The starting design is a 112-residue nanobody aimed at a methylated-DNA-[protein]-cysteine S-methyltransferase DNA binding domain-containing protein from Actinomycetota. The structures and binding outcomes below are all computed, and none has been measured.

Target: MTPRAELVLERVRAIPPGFVRAYSDLDPGAPRFAGAVLSASDDPELPWHRVVRADGSVPKGARQRALLEAEEVPFRGDRVDMRAARIPSGADVASG

Starting nanobody: EVQLVESGGGLVQAGGSLRLSCVASGISLSTGMQAWYRQPPGNERDWVATISRKGTSPADSVKGRFTVSRDNAKNTLYLQMNSLEPEDTATYYCWDRPEIIWGQGTLVTVSS

The predicted pose of the binder on its target:
Amino acid sequence: MTPRAELVLERVRAIPPGFVRAYSDLDPGAPRFAGAVLSASDDPELPWHRVVRADGSVPKGARQRALLEAEEVPFRGDRVDMRAARIPSGADVASG
Amino acid sequence: EVQLVESGGGLVQAGGSLRLSCVASGISLSTGMQAWYRQPPGNERDWVATISRKGTSPADSVKGRFTVSRDNAKNTLYLQMNSLEPEDTATYYCWDRPEIIWGQGTLVTVSS
Repeated sequence: MTPRAELVLERVRAIPPGFVRAYSDLDPGAPRFAGAVLSASDDPELPWHRVVRADGSVPKGARQRALLEAEEVPFRGDRVDMRAARIPSGADVASG
Repeated sequence: EVQLVESGGGLVQAGGSLRLSCVASGISLSTGMQAWYRQPPGNERDWVATISRKGTSPADSVKGRFTVSRDNAKNTLYLQMNSLEPEDTATYYCWDRPEIIWGQGTLVTVSS
């Protein structure tokens, strides 16, 4: 496994329960690469459900939604409420 | 006006303990989710622990050493830090949702 792929998986494993990241958060230049890394992983403990699209849509449908709701991830309609659920980055601290 | 104010930071020897407080005003903590984050010098802000109505979740690096709790009557979030290590040195911030706000931070320095 390449160092780039290992970094993507590390970033996924670091997502706390109750929060999400977008694919672009995992690899900003290549969100489709991040998706391929997730799909190729055989780690049964990988929290893949905590990765969603930037618009809050859930690519794995009802199963992914159920896992996220069990972790109290907020939704707005059929989409994750990304303002509330996306893990705060270092940039978010400048406003506080 | 909504505020979160952290306190309780300071200098402590390795192996020691501290309890941080985060007092909220203008909102009630009891209906939300709160988290502690920390920013080590020269590094990005890292998640430490979360508390909600369903319970608490610590980061792996602090599991068994740090405990998050909430006193709803005092509208205060706590972080009990035990068995402190030099790697725990950071500015500690509390965070709330749904308000999406941060406190100003409180510095913890752990000396060897």

Numbering is sequential along each chain, with no antibody scheme. The nanobody sits on a patch made largely of target loops. Its CDR3 Arg97 hydrogen-bonds to the backbone of the target's Gly18, Glu72 and Ala84, and lies against Pro74 and Ala84. From CDR2, Ser52 and Lys54 hydrogen-bond to the target's Glu72 and Ala70 backbone, respectively.

The rest is mostly nonpolar. The binder's Met33 and Trp95 meet target Phe19, its Tyr37, Trp95 and Trp102 surround Pro88, its Trp47 rests on Pro16, and its Arg45 and Trp102 reach Val93. Each step mutates the current lead, initially this design, and is compared with it.

## Step 1: S52G/R97Y/I100R

Binder Ser52 bonds to the target's Glu72, Arg97 bonds to its backbone, and Ile100 touches its Ala84. With S52G/R97Y/I100R, the predicted grip is greatly loosened.

No reliable pose emerges. Glycine has no hydroxyl, and tyrosine cannot reproduce arginine's spread of hydrogen-bond donors. Either loss could matter, but the mutations cannot be judged separately.

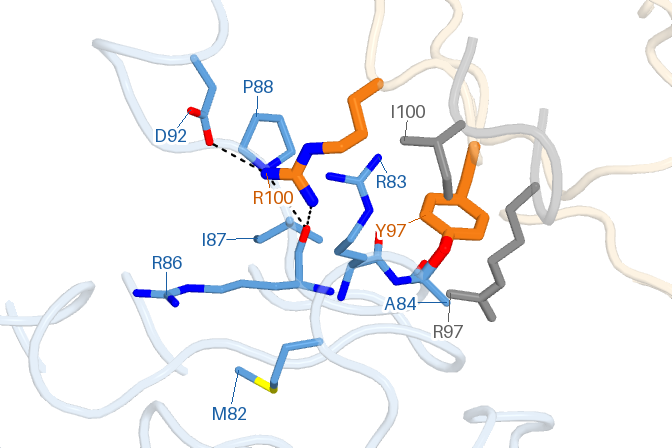
R97Y and I100R near target Arg83, Ala84 and Pro88, with old side chains in gray, new ones in orange and target residues in blue. Each close-up shows one of several predicted models, with close polar atoms joined by dashes; the text counts only contacts that most of the models share.

## Step 2: S52N

Here only the Ser52 hydrogen bond to target Glu72 is in play. Given S52N, the binder will likely bind much worse.

Asn52 still touches Glu72, but the bond is gone. Asparagine can donate hydrogen bonds too, so the likely problem is geometry: its amide sits farther out than serine's hydroxyl.

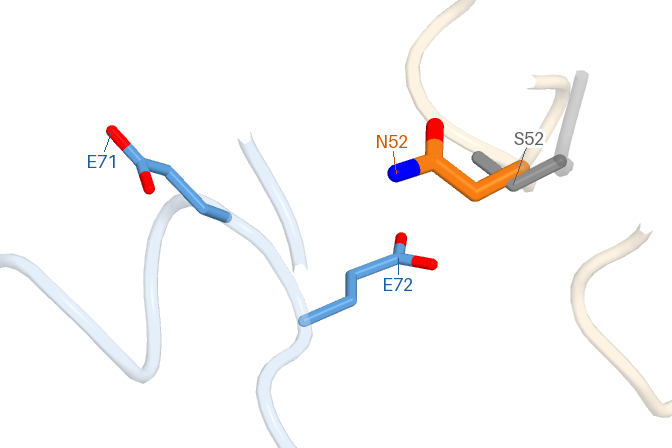
S52N beside target Glu71 and Glu72.

## Step 3: S30A/M33F/R53Q

Binder Ser30 has no lasting contact, Met33 lies against target Phe19, and Arg53 grazes Glu72. Predicted binding, given S30A/M33F/R53Q, rises, and this becomes the current lead.

Phe33 spans the target's Gly18, Phe19 and Glu72, while Ala30 and Gln53 engage no more than their predecessors. Binder Trp102 loses touch with Val93. A flat ring covering more surface is a plausible explanation, though M33F is not tested alone.

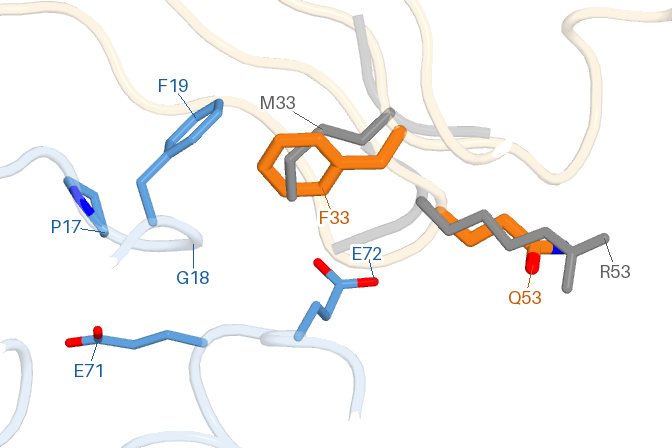
M33F and R53Q with target Gly18, Phe19 and Glu72.

## Step 4: I100E

In the current lead, Ile100 nestles against the target's Arg83 and Ala84. I100E weakens predicted affinity.

Glu100 only skims those residues. A nearby arginine makes an acid look attractive, but no salt bridge appears, so the binder probably gives up nonpolar contact for little return.

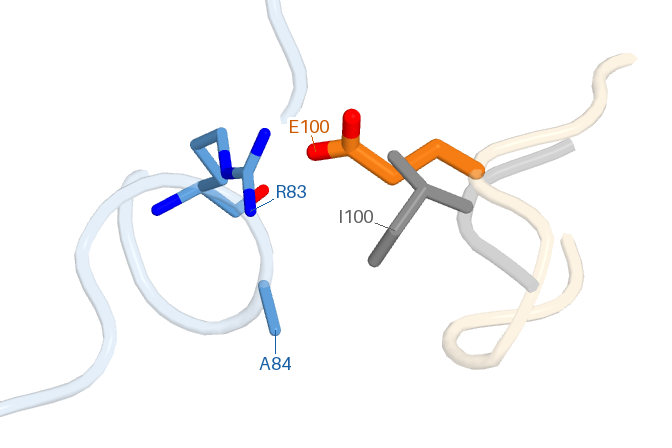
I100E next to target Arg83 and Ala84.

## Step 5: R97K/P98K/I100V

All are in CDR3: Arg97 holds the target backbone, Pro98 brushes target Arg83, and Ile100 contacts Arg83 and Ala84. R97K/P98K/I100V loosens the modelled grip sharply.

The binder cannot be placed with any certainty. Lysine keeps the charge but lacks arginine's broad, planar guanidinium, which may be needed to bridge separate backbone carbonyls. The other mutations could also contribute.

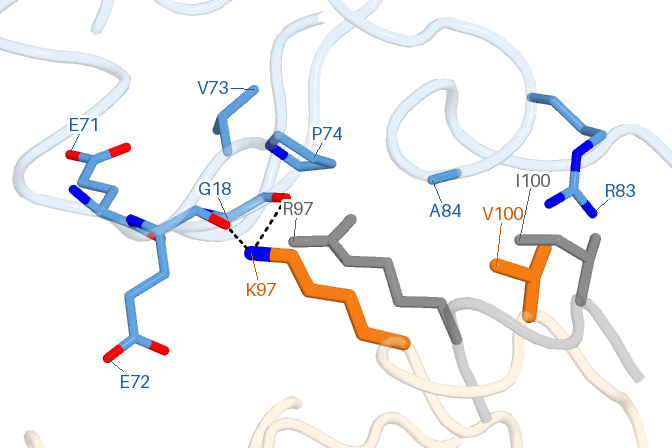
R97K and I100V among target Gly18, Glu72, Pro74, Arg83 and Ala84.

## Step 6: A35W/R97S/I100D

Binder Ala35 just reaches target Phe19, while Arg97 and Ile100 both meet Ala84. If given A35W/R97S/I100D, the binder will likely bind far worse.

Again there is no dependable pose. Serine is presumably too short to replace arginine, tryptophan may crowd Phe19, and aspartate removes a nonpolar side chain.

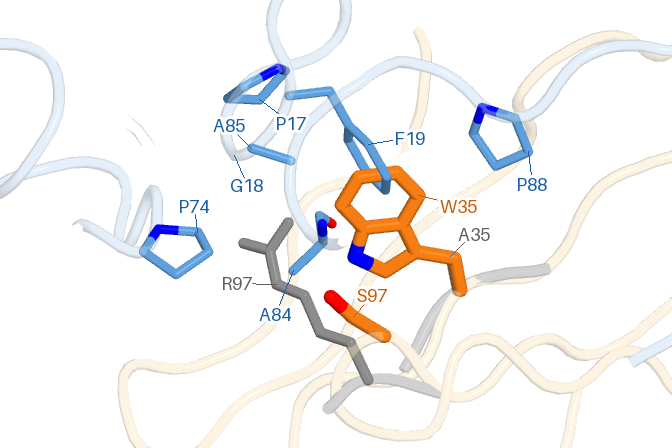
R97S and A35W laid onto the earlier design's pose, near target Gly18, Phe19, Pro74 and Ala84.

## Step 7: A35I

Ala35, with its light touch on target Phe19, now changes alone. Computed binding, given A35I, drops.

Ile35 contacts both Pro16 and Phe19, and binder Trp102 regains Val93, so the contacts do not explain the decline. A branched side chain may fit awkwardly here, but that is a guess.

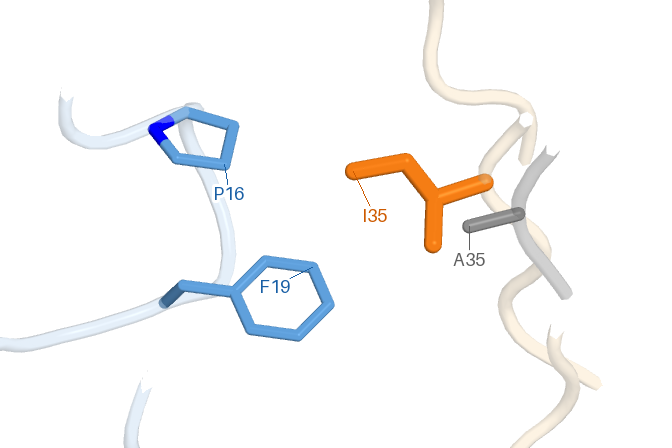
A35I with target Pro16 and Phe19.

## Step 8: W95F/P98D/I100E

Binder Trp95 bridges target Phe19 and Pro88, Pro98 grazes Arg83, and Ile100 leans on Arg83 and Ala84. W95F/P98D/I100E greatly weakens predicted affinity.

The smaller Phe95 keeps Phe19 but loses Pro88, and Asp98 makes no stable contact. Arg97 picks up Phe19 while dropping its bond to the Ala84 backbone. This time Glu100 does form a salt bridge with Arg83, which apparently cannot offset the losses.

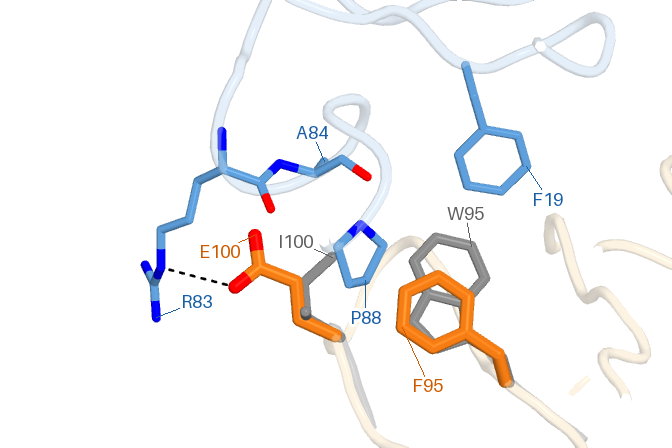
I100E and W95F with target Phe19, Arg83, Ala84 and Pro88.

## Step 9: F33Y

The binder's Phe33 covers target Gly18, Phe19 and Glu72, and F33Y adds just a hydroxyl. The predicted grip is thereby much loosened.

Tyr33 hydrogen-bonds to the Pro17 backbone and keeps Gly18 and Phe19, but leaves Glu72. Accommodating the hydroxyl may pull the ring out of its better position. A new hydrogen bond need not be a net gain, since polar groups must shed water to form it.

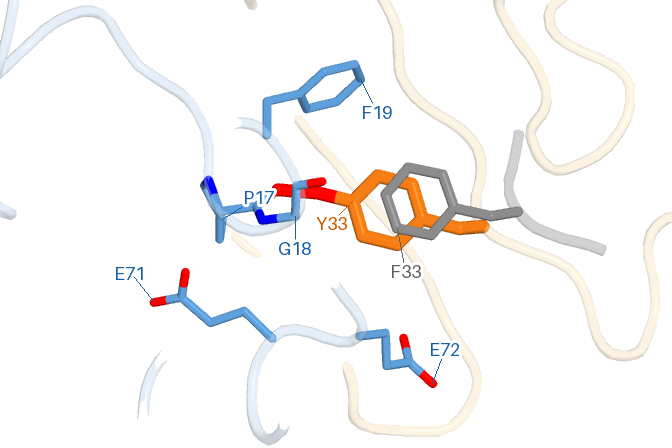
F33Y with target Pro17, Gly18, Phe19 and Glu72.

## Step 10: K54A/T56E/R97K

Binder Lys54 bonds to the target's Ala70 backbone and lies along Glu72, Thr56 has no regular partner, and Arg97 makes its backbone bonds. With K54A/T56E/R97K, the binder will likely bind far worse.

Its position becomes uncertain. Alanine cannot make the Lys54 bond, and the set makes the binder more negative beside an acidic stretch of target. R97K again has company, so its share is unknown.

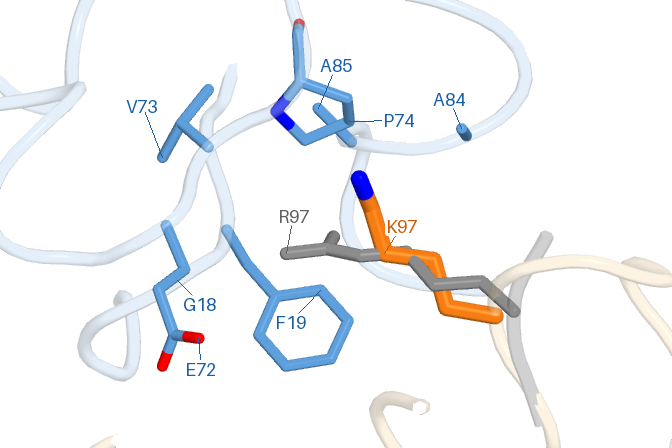
R97K laid onto the earlier design's pose, near target Gly18, Glu72, Pro74 and Ala84.

## Step 11: F33G/K54F/R97L

The binder's Phe33, Lys54 and Arg97 all converge on target Glu72. Modelled binding, given F33G/K54F/R97L, drops steeply.

No convincing complex results. Glycine removes the ring over Phe19, and neither phenylalanine nor leucine has a side-chain donor, so several anchors probably go at once.

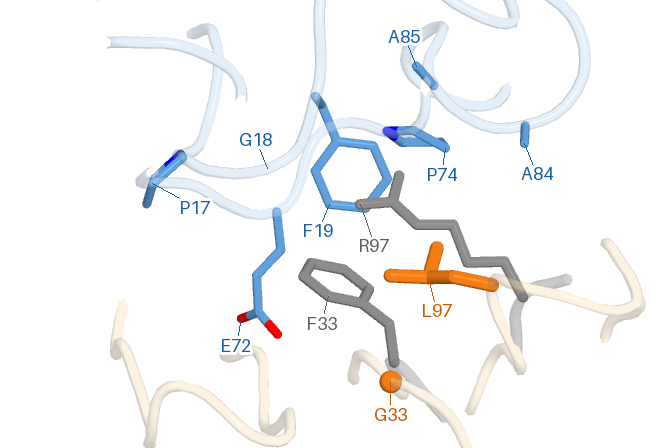
R97L and F33G laid onto the earlier design's pose, near target Gly18, Phe19, Glu72 and Ala84.

## Step 12: S52Y/Q53Y/P98R

Binder Ser52 hydrogen-bonds to target Glu72, Gln53 skims it, and Pro98 skims Arg83. S52Y/Q53Y/P98R weakens predicted affinity.

Tyr52 rests against Glu72 without serine's bond, and Arg98 finds no steady partner. The backbones of Tyr53 and Lys54 now bond to Glu72, which might be why the setback is smaller than with S52N.

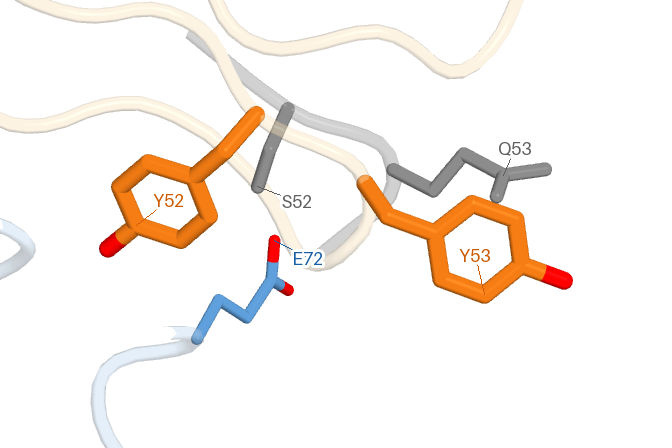
S52Y and Q53Y around target Glu72.

## Step 13: P98K

Pro98 follows Arg97 in CDR3 and only brushes target Arg83. The binder is altered by P98K alone, and its predicted grip is tightened. This becomes the current lead.

Lys98 has no persistent target contact, so the contacts offer no explanation. Removing proline might let the loop settle, or the charge might suit the acidic residues in this region. The same mutation was in step 5, which suggests the trouble there came from its companions.

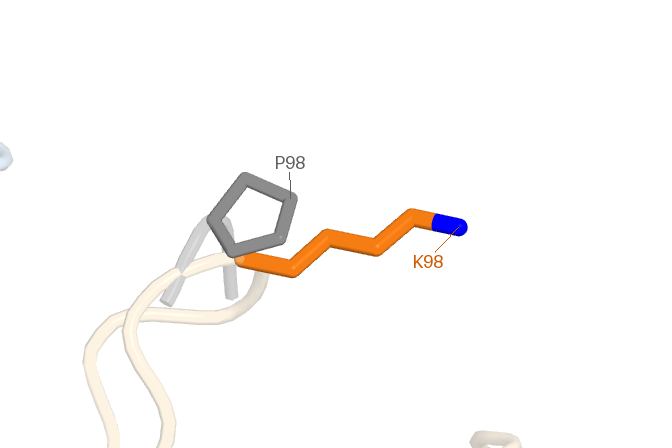
P98K, with no target residue close enough to be drawn.

## Step 14: S57D

Binder Ser57, in CDR2, lightly touches target Pro17. Given S57D, the binder will likely bind about the same, and the current lead stays.

Asp57 is just as marginal a contact. It probably remains in water, where its charge costs little.

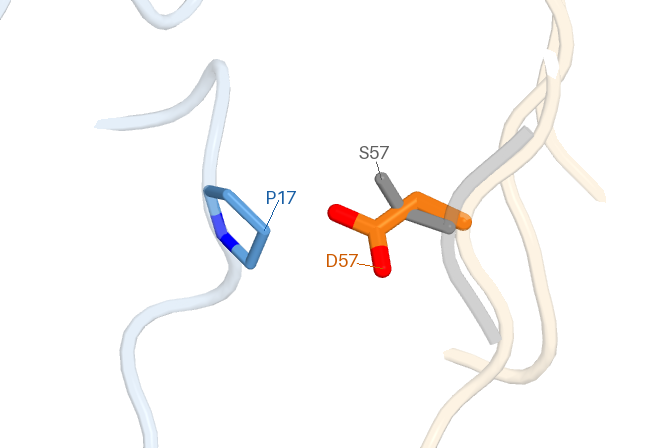
S57D near target Pro17.

## Step 15: K54H/W95M/R97F

Binder Lys54 and Arg97 bond to the target backbone, and Trp95 spans target Phe19 and Pro88. Predicted binding, given K54H/W95M/R97F, falls a long way.

No trustworthy pose is found. Histidine is shorter than lysine, methionine lacks tryptophan's broad face, and phenylalanine cannot supply arginine's hydrogen bonds. Any of these could be responsible.

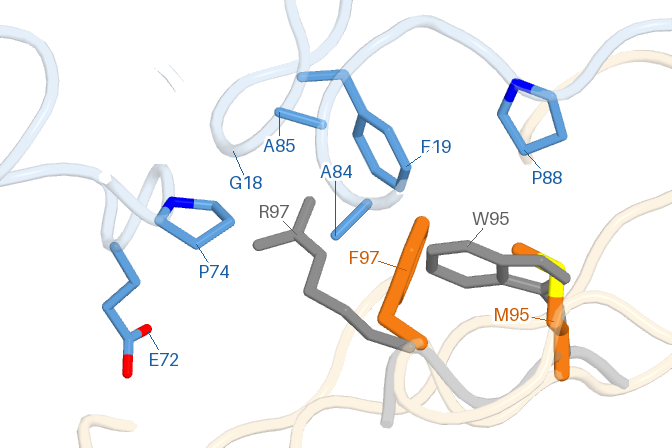
R97F and W95M laid onto the earlier design's pose, near target Phe19, Glu72, Ala84 and Pro88.

## Step 16: S57L

The mutation again replaces Ser57, at the edge of target Pro17. S57L leaves predicted affinity roughly as is and is not carried forward.

Leu57 does make fuller contact with Pro17. That contact may be too exposed to add much.

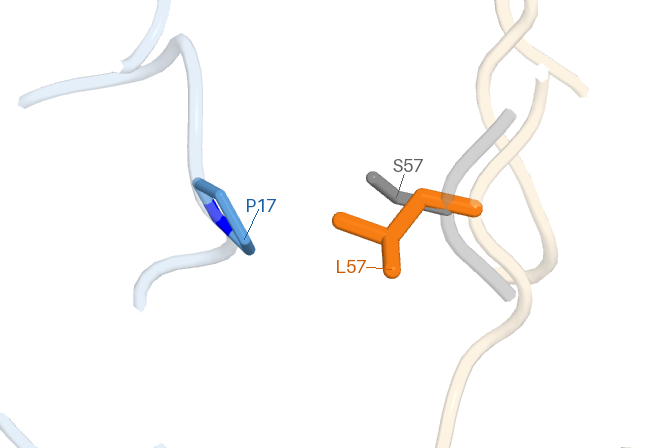
S57L beside target Pro17.

## Step 17: S57T

S57T adds a methyl group to the serine that grazes target Pro17. The modelled grip is kept about as it was, so the current lead stands.

Thr57 also just brushes Pro17. Acidic, nonpolar and small polar replacements all fare alike, suggesting a tolerant rim position.

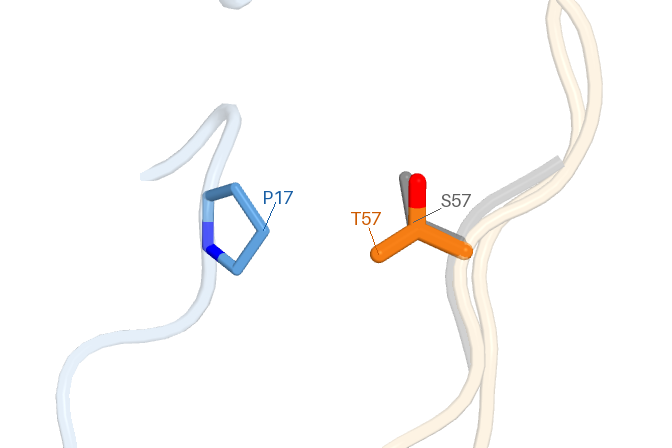
S57T near target Pro17.

## The resulting design

The best design overall comes from step 13 and carries S30A/M33F/R53Q/P98K. It is predicted to bind better than the start, with moderate confidence in the modelled interface.

Final nanobody: EVQLVESGGGLVQAGGSLRLSCVASGISLATGFQAWYRQPPGNERDWVATISQKGTSPADSVKGRFTVSRDNAKNTLYLQMNSLEPEDTATYYCWDRKEIIWGQGTLVTVSS

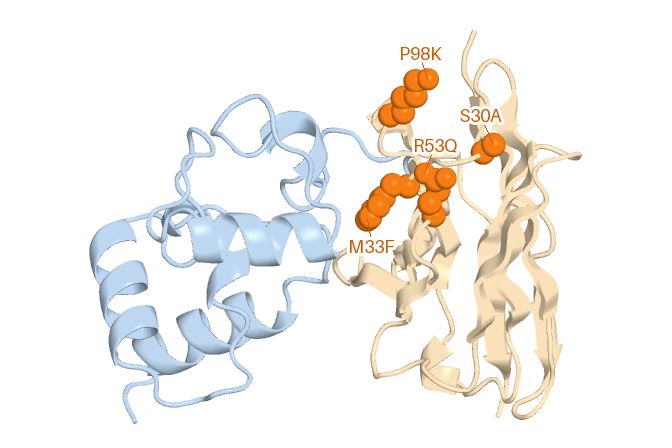
The whole final complex, with the target in pale blue, the binder in pale orange and side chains that differ from the start as orange spheres.

## What this target wants

The predictions favor well-placed hydrogen-bond donors around target Glu72. Keep the binder's Ser52 for its hydroxyl, Lys54 for the Ala70 backbone, and Arg97 for the backbone of Gly18, Glu72 and Ala84. Every variant lacking Arg97 loses a reliable pose, although neither it nor Lys54 is ever mutated alone.

They also favor nonpolar cover beside those bonds: Phe33 over target Gly18 and Phe19, Trp95 between Phe19 and Pro88, and Ile100 against Arg83 and Ala84. Framework Tyr37, Trp47 and Trp102, never varied, complete the cover of the target's prolines and Val93. At the edges, lysine is preferred to proline at binder position 98, while position 57 makes little difference.

The predictions argue against tyrosine at 33, more bulk at 35, asparagine at 52 and glutamate at 100. Several of these add a contact or look sensible chemically, so check what a mutation displaces as well as what it adds.